Student: The target is a Spo0A C-terminal domain-containing protein from an unclassified Faecalibacterium: MDKKNVLLDILRPFGIVSQYAGCAQLIRAVELTLENPDAIQAVHKQIYAVIAKEYGIQPKSVESNIRTVSAVAWATDPVRLKKVAGFSLHGQPSAVEFIEIFSNYMQRKDMKETVHS

The starting nanobody is: QVQLVESGGGLVQAGGSLRLSCAASGRTSDIILLGWFRQAPGKERDIVAAIILIVGKLYYADSVKGRFTISRDNAKNTVYLQMNSLKPEDTAVYYCNAIENDPERGFMYQSWGQGTQVTVSS

Modelled complex:
């Protein structure tokens, strides 16, 4: 619950809200990755297929929804998205990269508070 | 799901102008982004300009800022790309794009038009 609210707060400046299917599915993908970090290495089986079953859709549709939210985030505020990522982004992240951006962010936030000017 | 049809491409000399149109039809109530992408031979499809409806902002790629203008006529459900000061580097197939949300079905739809060729000669 606390993780979901943090992710929604990060996504809100991009205009991405929980009512968007890709938003809810991204958050679920980040939760799965935080529970089992190795899941991202087998993303289709361990993430997309799991979420697809929960939503009654195909795994490639889950990937597409997450990639679409990534496109919206990049177009809305690429500078902010680069800051959240903490690594070089040269264009719209892939669906996997987008999941990793937020899972890594959550891990950094969870371990300590860092003041950055 | 929205259907998109582009028009207005063609051959133009460097320094010239073109105006692309994209007519949207079908269900349009849940559109969250309308945009133009382009793909040059051997390259990936790249975003050129977009209207991000959910936050009321316009986006332009750095390579087109000051030269291209995206606009929308809500009454006609049409998106335009005014392309001025065209360069040979702008040569590409231009695609209209729409992103829609369908929360009842758990889908986000990314729709594309057929593409329109823009060729800029030196």
């Amino acid at each position: 619950m606390d993780k979901k609210n943090v992710l929604l707060d990060i996504l809100r400046p991009f205009g991405i809200v929980s009512q968007y299917a890709g938003c809810a599915q991204l958050i679920r993908a980040v939760e799965l990755t935080l529970e089992n970090p190795d899941a991202i290495q087998a993303v289709h089986k361990q993430i997309y297929a799991v979420i697809a079953k929960e939503y009654g859709i195909q795994p490639k549709s889950v990937e597409s929804n997450i990639r679409t939210v990534s496109a919206v985030a990049w177009a809305t505020d690429p500078v902010r998205l680069k800051k959240v990522a903490g690594f070089s982004l040269h264009g719209q992240p892939s669906a996997v990269e987008f999941i990793e951006i937020f899972s890594n962010y959550m891990q950094r936030k969870d371990m300590k508070e860092t003041v950055h000017s | 799901q929205v259907q998109l049809v582009e028009s207005g491409g063609g051959l133009v000399q460097a320094g010239g102008s073109l105006r692309l149109s994209c007519a949207a039809s079908g269900r349009t109530s849940d559109i969250i982004l309308l945009g133009w992408f382009r793909q040059a031979p051997g390259k990936e499809r790249d975003i050129v300009a977009a209207i991000i409806l959910i936050v009321g902002k316009l986006y332009y790629a750095d390579s087109v800022k000051g030269r291209f203008t995206i606009s929308r006529d809500n009454a006609k459900n049409t998106v335009y790309l005014q392309m001025n000061s065209l360069k040979p580097e702008d040569t590409a197939v231009y695609y209209c794009n729409a992103i829609e949300n369908d929360p009842e079905r758990g889908f986000m739809y990314q729709s594309w038009g057929q593409g329109t060729q823009v060729t800029v000669s030196s």

With each chain numbered sequentially, where does it sit?

Tutor: On the target's loop around Gly15 and Tyr20, and along the helical stretch from Ser61 to Ala75. Structures and outcomes alike come from a model's assessment of the interface, not from experiments.

Student: The starting design is our reference. Its CDR3 Met108 rests against target Asn65, Thr68 and Val69, with a backbone hydrogen bond to Asn65. What does Met108Gly do?

Tutor: Predicted affinity falls, and the model finds no convincing placement. Glycine probably leaves a gap and loosens the loop.

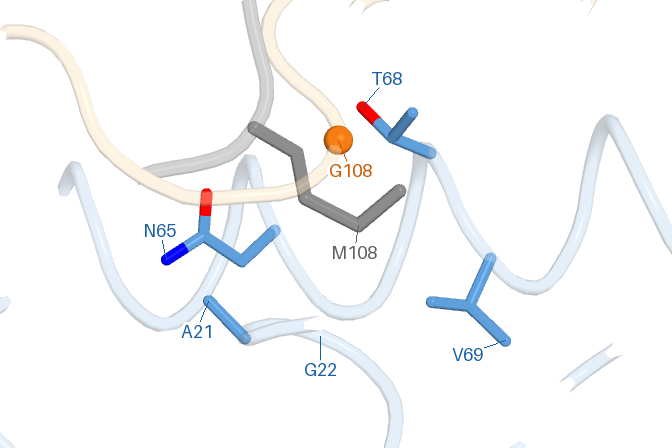
Met108Gly overlaid on the earlier pose near Asn65, Thr68 and Val69, with the old side chain gray, the new orange and target residues blue. Each close-up shows one of several predicted models, with close polar atoms joined by dashes; a bond that most other predictions lack is treated as absent in the text.

Student: CDR1 Leu33 grazes target Val72 and Ala75, and CDR3 Ile99 contacts Thr68. What about Leu33Trp with Ile99Trp?

Tutor: Predicted binding is weaker, with no reliable pose. Either large ring might crowd the helix.

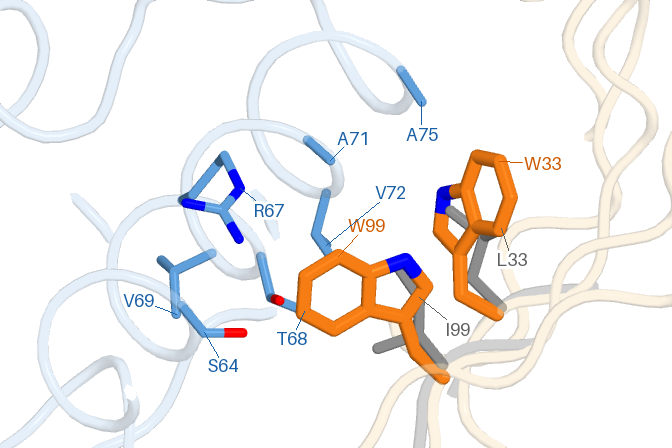
Leu33Trp and Ile99Trp overlaid on the earlier pose near Thr68, Val72 and Ala75.

Student: Next, Ile99Val, beside target Thr68, comes with Gly106Asp in CDR3, where the backbone hydrogen-bonds to target Gln25 and Asn65.

Tutor: Predicted affinity hardly moves, so the reference stays. Val99 still meets Thr68, while Asp106 keeps the Asn65 bond, loses Gln25 and touches target Tyr55. Gains and losses may cancel.

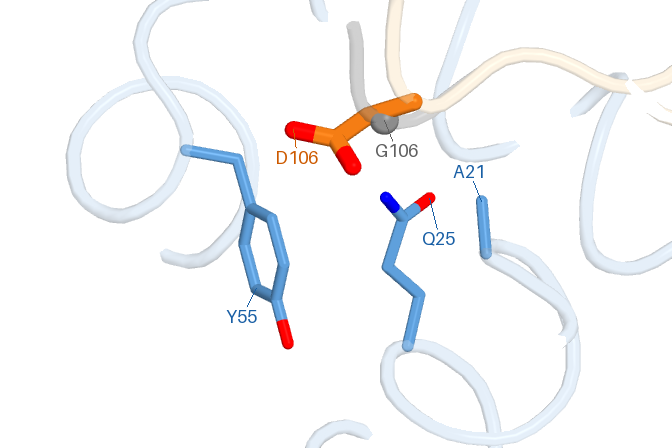
Gly106Asp near target Ala21, Gln25 and Tyr55.

Student: CDR3 Asn101 lies against target Tyr20 and hydrogen-bonds to the backbone of Gln19 and Ala21. And Asn101Asp?

Tutor: The variant is less likely to bind, by the model, and its placement is uncertain. Aspartate cannot donate hydrogen bonds as the amide does, and its charge may repel backbone carbonyls.

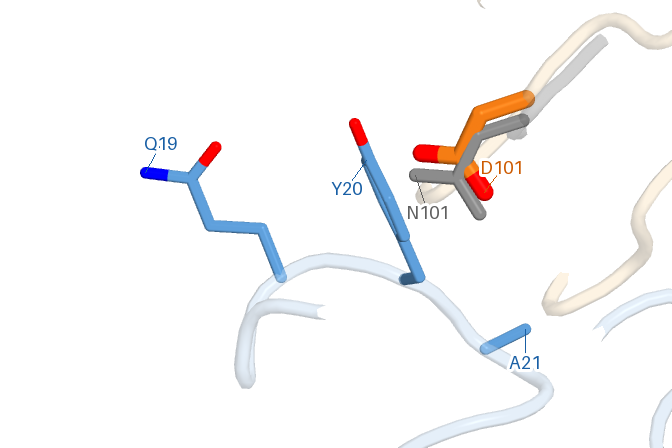
Asn101Asp beside target Gln19, Tyr20 and Ala21.

Student: CDR2 Tyr59 leans on target Ala75. How does Tyr59Arg fare?

Tutor: Predicted affinity rises sharply, making this the reference. Arg59 hydrogen-bonds to the backbone of Trp74 and Ala75 and contacts Pro78. A long, positive donor plausibly suits the exposed carbonyls at this helix end.

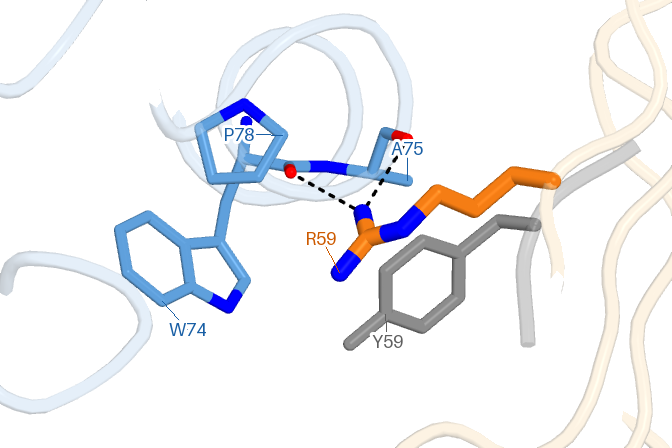
Tyr59Arg with target Trp74, Ala75 and Pro78.

Student: Binder Leu33 now just brushes target Ala75. What about Leu33Tyr?

Tutor: The modelled interaction gets weaker. Tyr33 sits more fully against Ala75, so the contacts alone don't explain the drop.

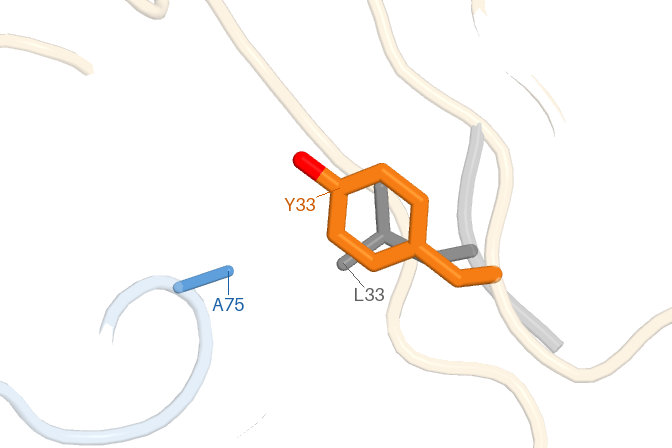
Leu33Tyr beside target Ala75.

Student: Binder Ile99 touches target Thr68 and Val72. What follows from Ile99Tyr?

Tutor: Predicted affinity is lower. The nanobody adopts another pose, with Tyr99 touching and hydrogen-bonding to target Gln92. The ring probably doesn't fit the original space.

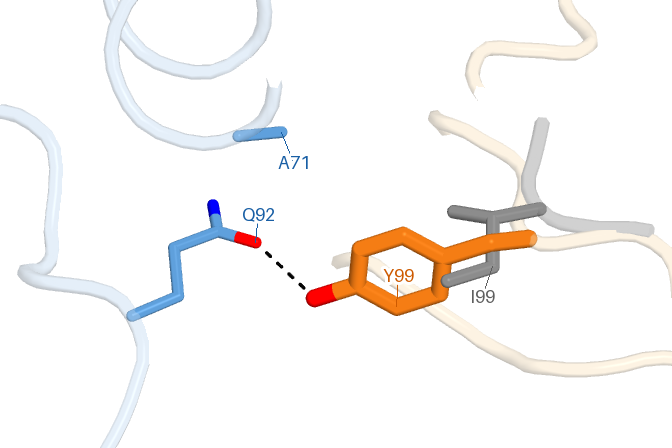
Ile99Tyr near target Ala71 and Gln92, with the old binder overlaid on the new pose.

Student: CDR3 Tyr109 only skims target Thr68. Does Tyr109Asn matter?

Tutor: Predicted binding is essentially unchanged, and the reference stands. Asn109 has no consistent target contact, suggesting the ring contributes little.

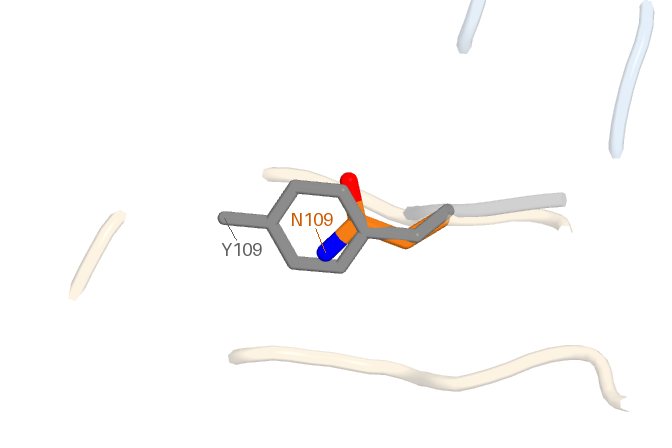
Tyr109Asn, with no target residue close enough to draw.

Student: CDR2 Ile52 rests on target Thr76. What happens with Ile52Lys?

Tutor: Predicted affinity drops. Lys52 only grazes Gly15 and Thr76, probably giving up a snug nonpolar contact for an unpartnered charge.

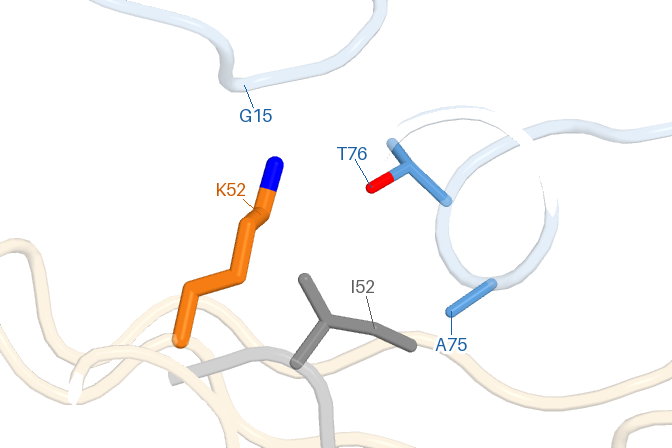
Ile52Lys near target Gly15, Ala75 and Thr76.

Student: And Arg59His, at the binder residue bonded to the backbone of target Trp74 and Ala75 and touching Pro78?

Tutor: Binding is predicted to weaken. His59 contacts Thr76 and Pro78 but bonds only to Thr76's backbone. It seems to lack arginine's reach and multiple donors.

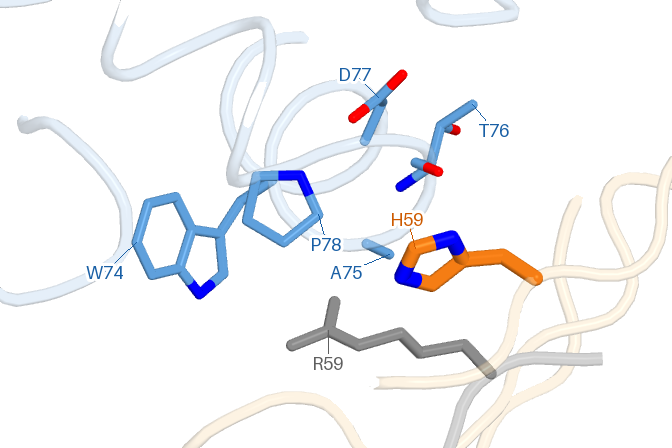
Arg59His beside target Trp74 through Pro78.

Student: In CDR2, Ile54 contacts target Gly15 and Tyr20, while Lys57 has no lasting contact. What about Ile54Gly with Lys57Ile?

Tutor: The modelled interaction gets stronger, and both swaps enter the reference. Gly54 hardly reaches those residues, and binder Ile57 stays clear of the target. The loop may settle more easily, but the contacts don't show why, or which swap helps.

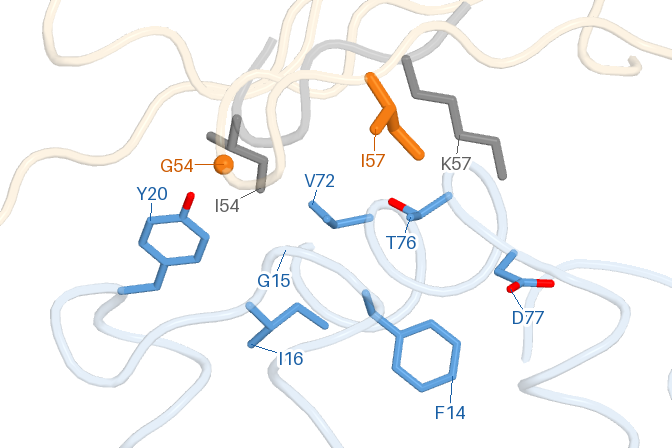
Ile54Gly and Lys57Ile near target Gly15, Tyr20 and Thr76.

Student: Binder Ile99 meets target Thr68 and Val72, and CDR3 Phe107 meets target Ile57 and Ser61. How do Ile99Leu and Phe107Tyr fare together?

Tutor: Predicted affinity falls steeply. Both keep their contacts, and Leu99 adds Ala71, so the cause is unclear. Altered branching or the added hydroxyl could be responsible.

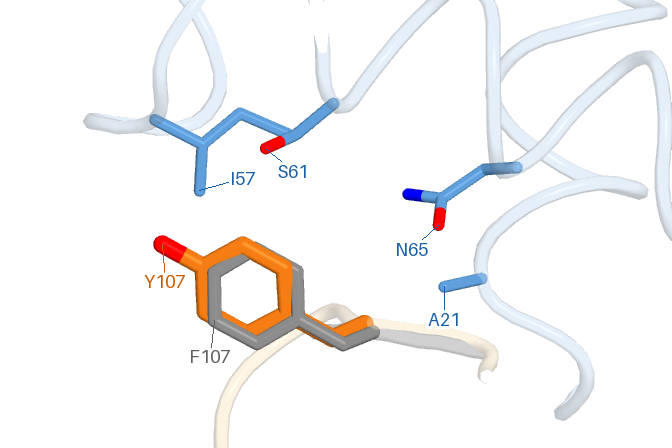
Phe107Tyr near target Ile57, Ser61 and Asn65.

Student: Next is Ile52Leu, against target Thr76, with Gly54Asp, where the binder skims Gly15 and Tyr20.

Tutor: This pair is much less likely to bind, by the model. Leu52 retains Thr76, and Asp54 hydrogen-bonds to Tyr20. Partly burying a charge may cost more than that bond returns, though leucine could also contribute.

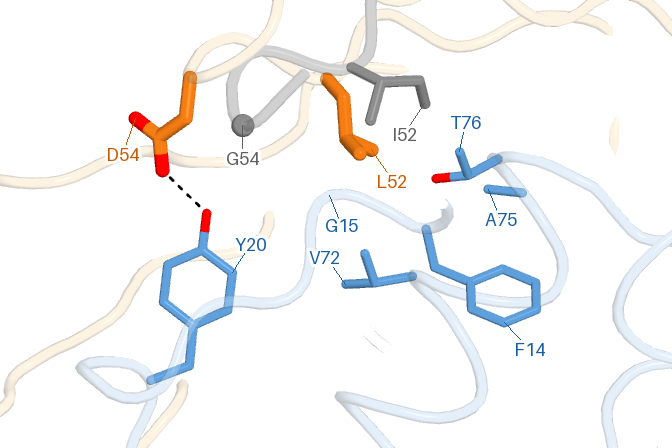
Ile52Leu and Gly54Asp near target Gly15, Tyr20 and Thr76.

Student: CDR2 Val55 touches target Gly15, and binder Gly106 bonds through its backbone to Asn65. What about Val55Thr with Gly106Asp?

Tutor: Predicted affinity holds level, and neither is kept. Thr55 eases off Gly15, while Asp106 retains the bond and touches target Tyr55. Binder Phe107 trades target Ile57 for Ser64, in what looks like an even exchange overall.

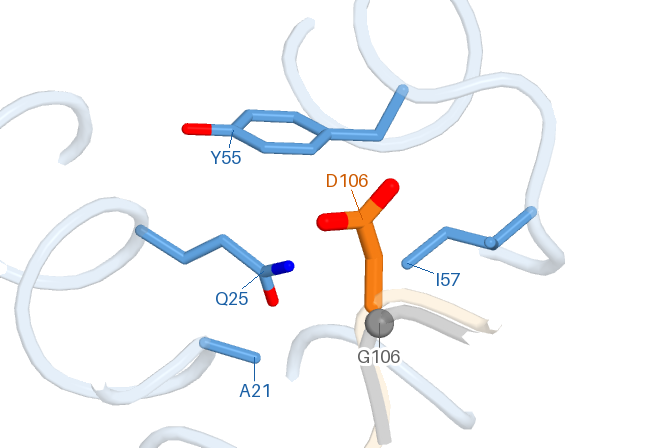
Gly106Asp near target Gln25, Tyr55 and Ile57.

Student: CDR1 Ile32 lies on target Tyr20, and binder Arg59 on Pro78. What do Ile32Lys and Arg59Phe do?

Tutor: Predicted binding is far weaker, with no trustworthy pose. Lysine brings charge to a nonpolar contact, and phenylalanine cannot donate to the helix end. Either could matter.

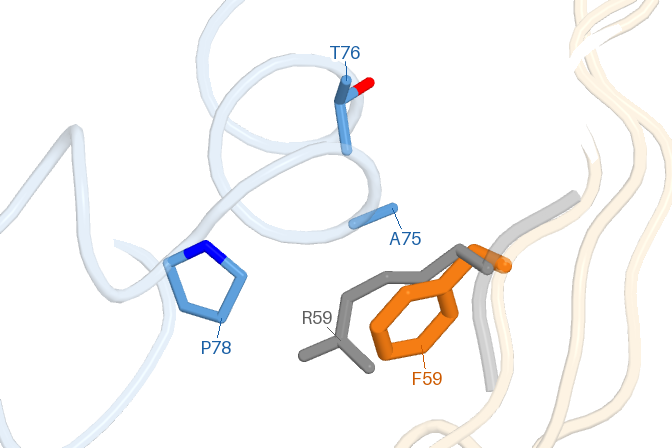
Arg59Phe overlaid on the earlier pose near Ala75, Thr76 and Pro78.

Student: Binder Asn101 bonds to the backbone of target Gln19 and Ala21 and touches Tyr20, while Tyr109 brushes Thr68. And Asn101Val with Tyr109Gly?

Tutor: Predicted affinity declines. Val101 keeps Tyr20 but loses the bonds, Gly109 makes no regular contact, and binder Gly106 lets go of Asn65. Earlier rounds point toward the missing amide, though glycine may also loosen the loop.

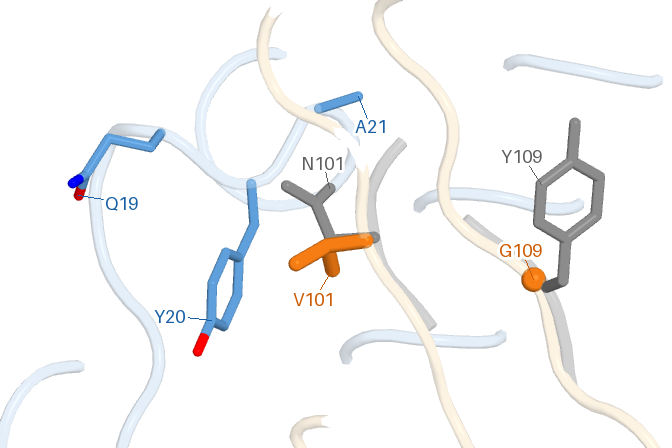
Asn101Val and Tyr109Gly, with target Gln19, Tyr20 and Ala21.

Student: Binder Phe107 contacts target Ile57 and Ser61. Met108 touches Tyr20, Ala21, Thr68 and Val69, with its backbone bonded to Asn65. What about Phe107Gln with Met108Asn?

Tutor: Predicted affinity is higher, and this becomes the reference. Gln107 hydrogen-bonds to Ser61. Asn108 adds a bond to Gly22's backbone while keeping the Asn65 bond and the Thr68 contact. Amides seem to suit this partly polar patch, though the credit cannot be divided.

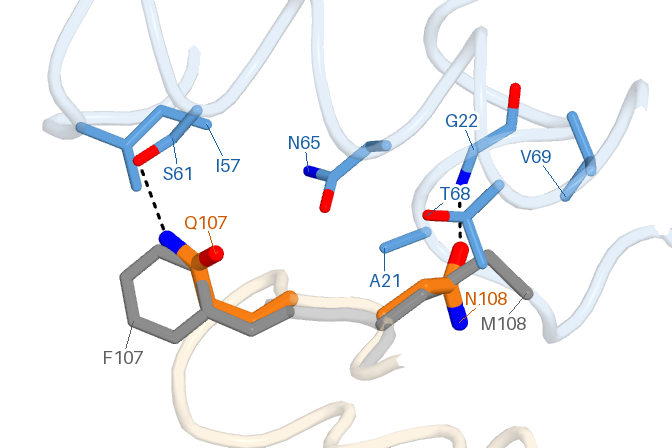
Phe107Gln and Met108Asn near target Gly22, Ser61, Asn65 and Thr68.

Student: Which design comes out best overall?

Tutor: That one, carrying Ile54Gly, Lys57Ile, Tyr59Arg, Phe107Gln and Met108Asn. Its interface is confidently modelled, and its predicted binding is far stronger than at the start: QVQLVESGGGLVQAGGSLRLSCAASGRTSDIILLGWFRQAPGKERDIVAAIILGVGILRYADSVKGRFTISRDNAKNTVYLQMNSLKPEDTAVYYCNAIENDPERGQNYQSWGQGTQVTVSS

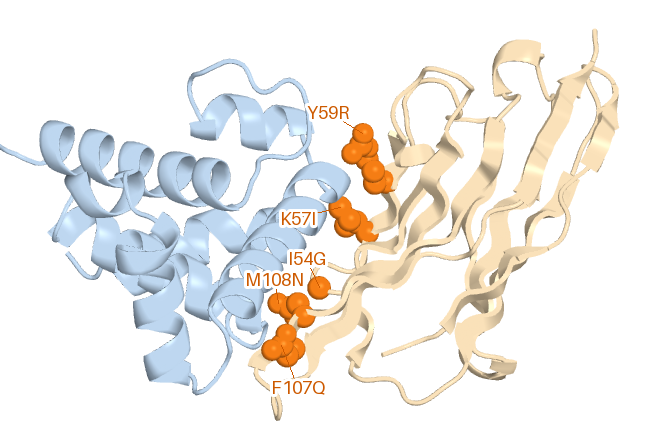
The final complex, with the target pale blue, the binder pale orange and side chains differing from the start as orange spheres.

Student: So what does this target want from a binder?

Tutor: The predictions favor hydrogen-bond donors facing its backbone: binder Arg59 at Trp74 and Ala75, and Asn101 at Gln19 and Ala21. They also favor Gln107 and Asn108 together, reaching Ser61 and Gly22, while the backbone at 106 and 108 holds Asn65.

Moderate aliphatic side chains supply much of the packing: binder Ile32 on Tyr20, Leu33 on Val72, framework Ile47 on Ala75, Ile52 on Thr76, and Ile99 on Thr68 and Val72. Gly54 and Ile57 are favored as a pair, and binder positions 106 and 109 show some tolerance.

The predictions argue against aromatic rings at binder positions 33, 59 and 99, lysine at 52, aspartate at 101 and glycine at 108. Even the conservative-looking pairing of Leu99 with Tyr107 is strongly disfavored, as is Leu52 with Asp54.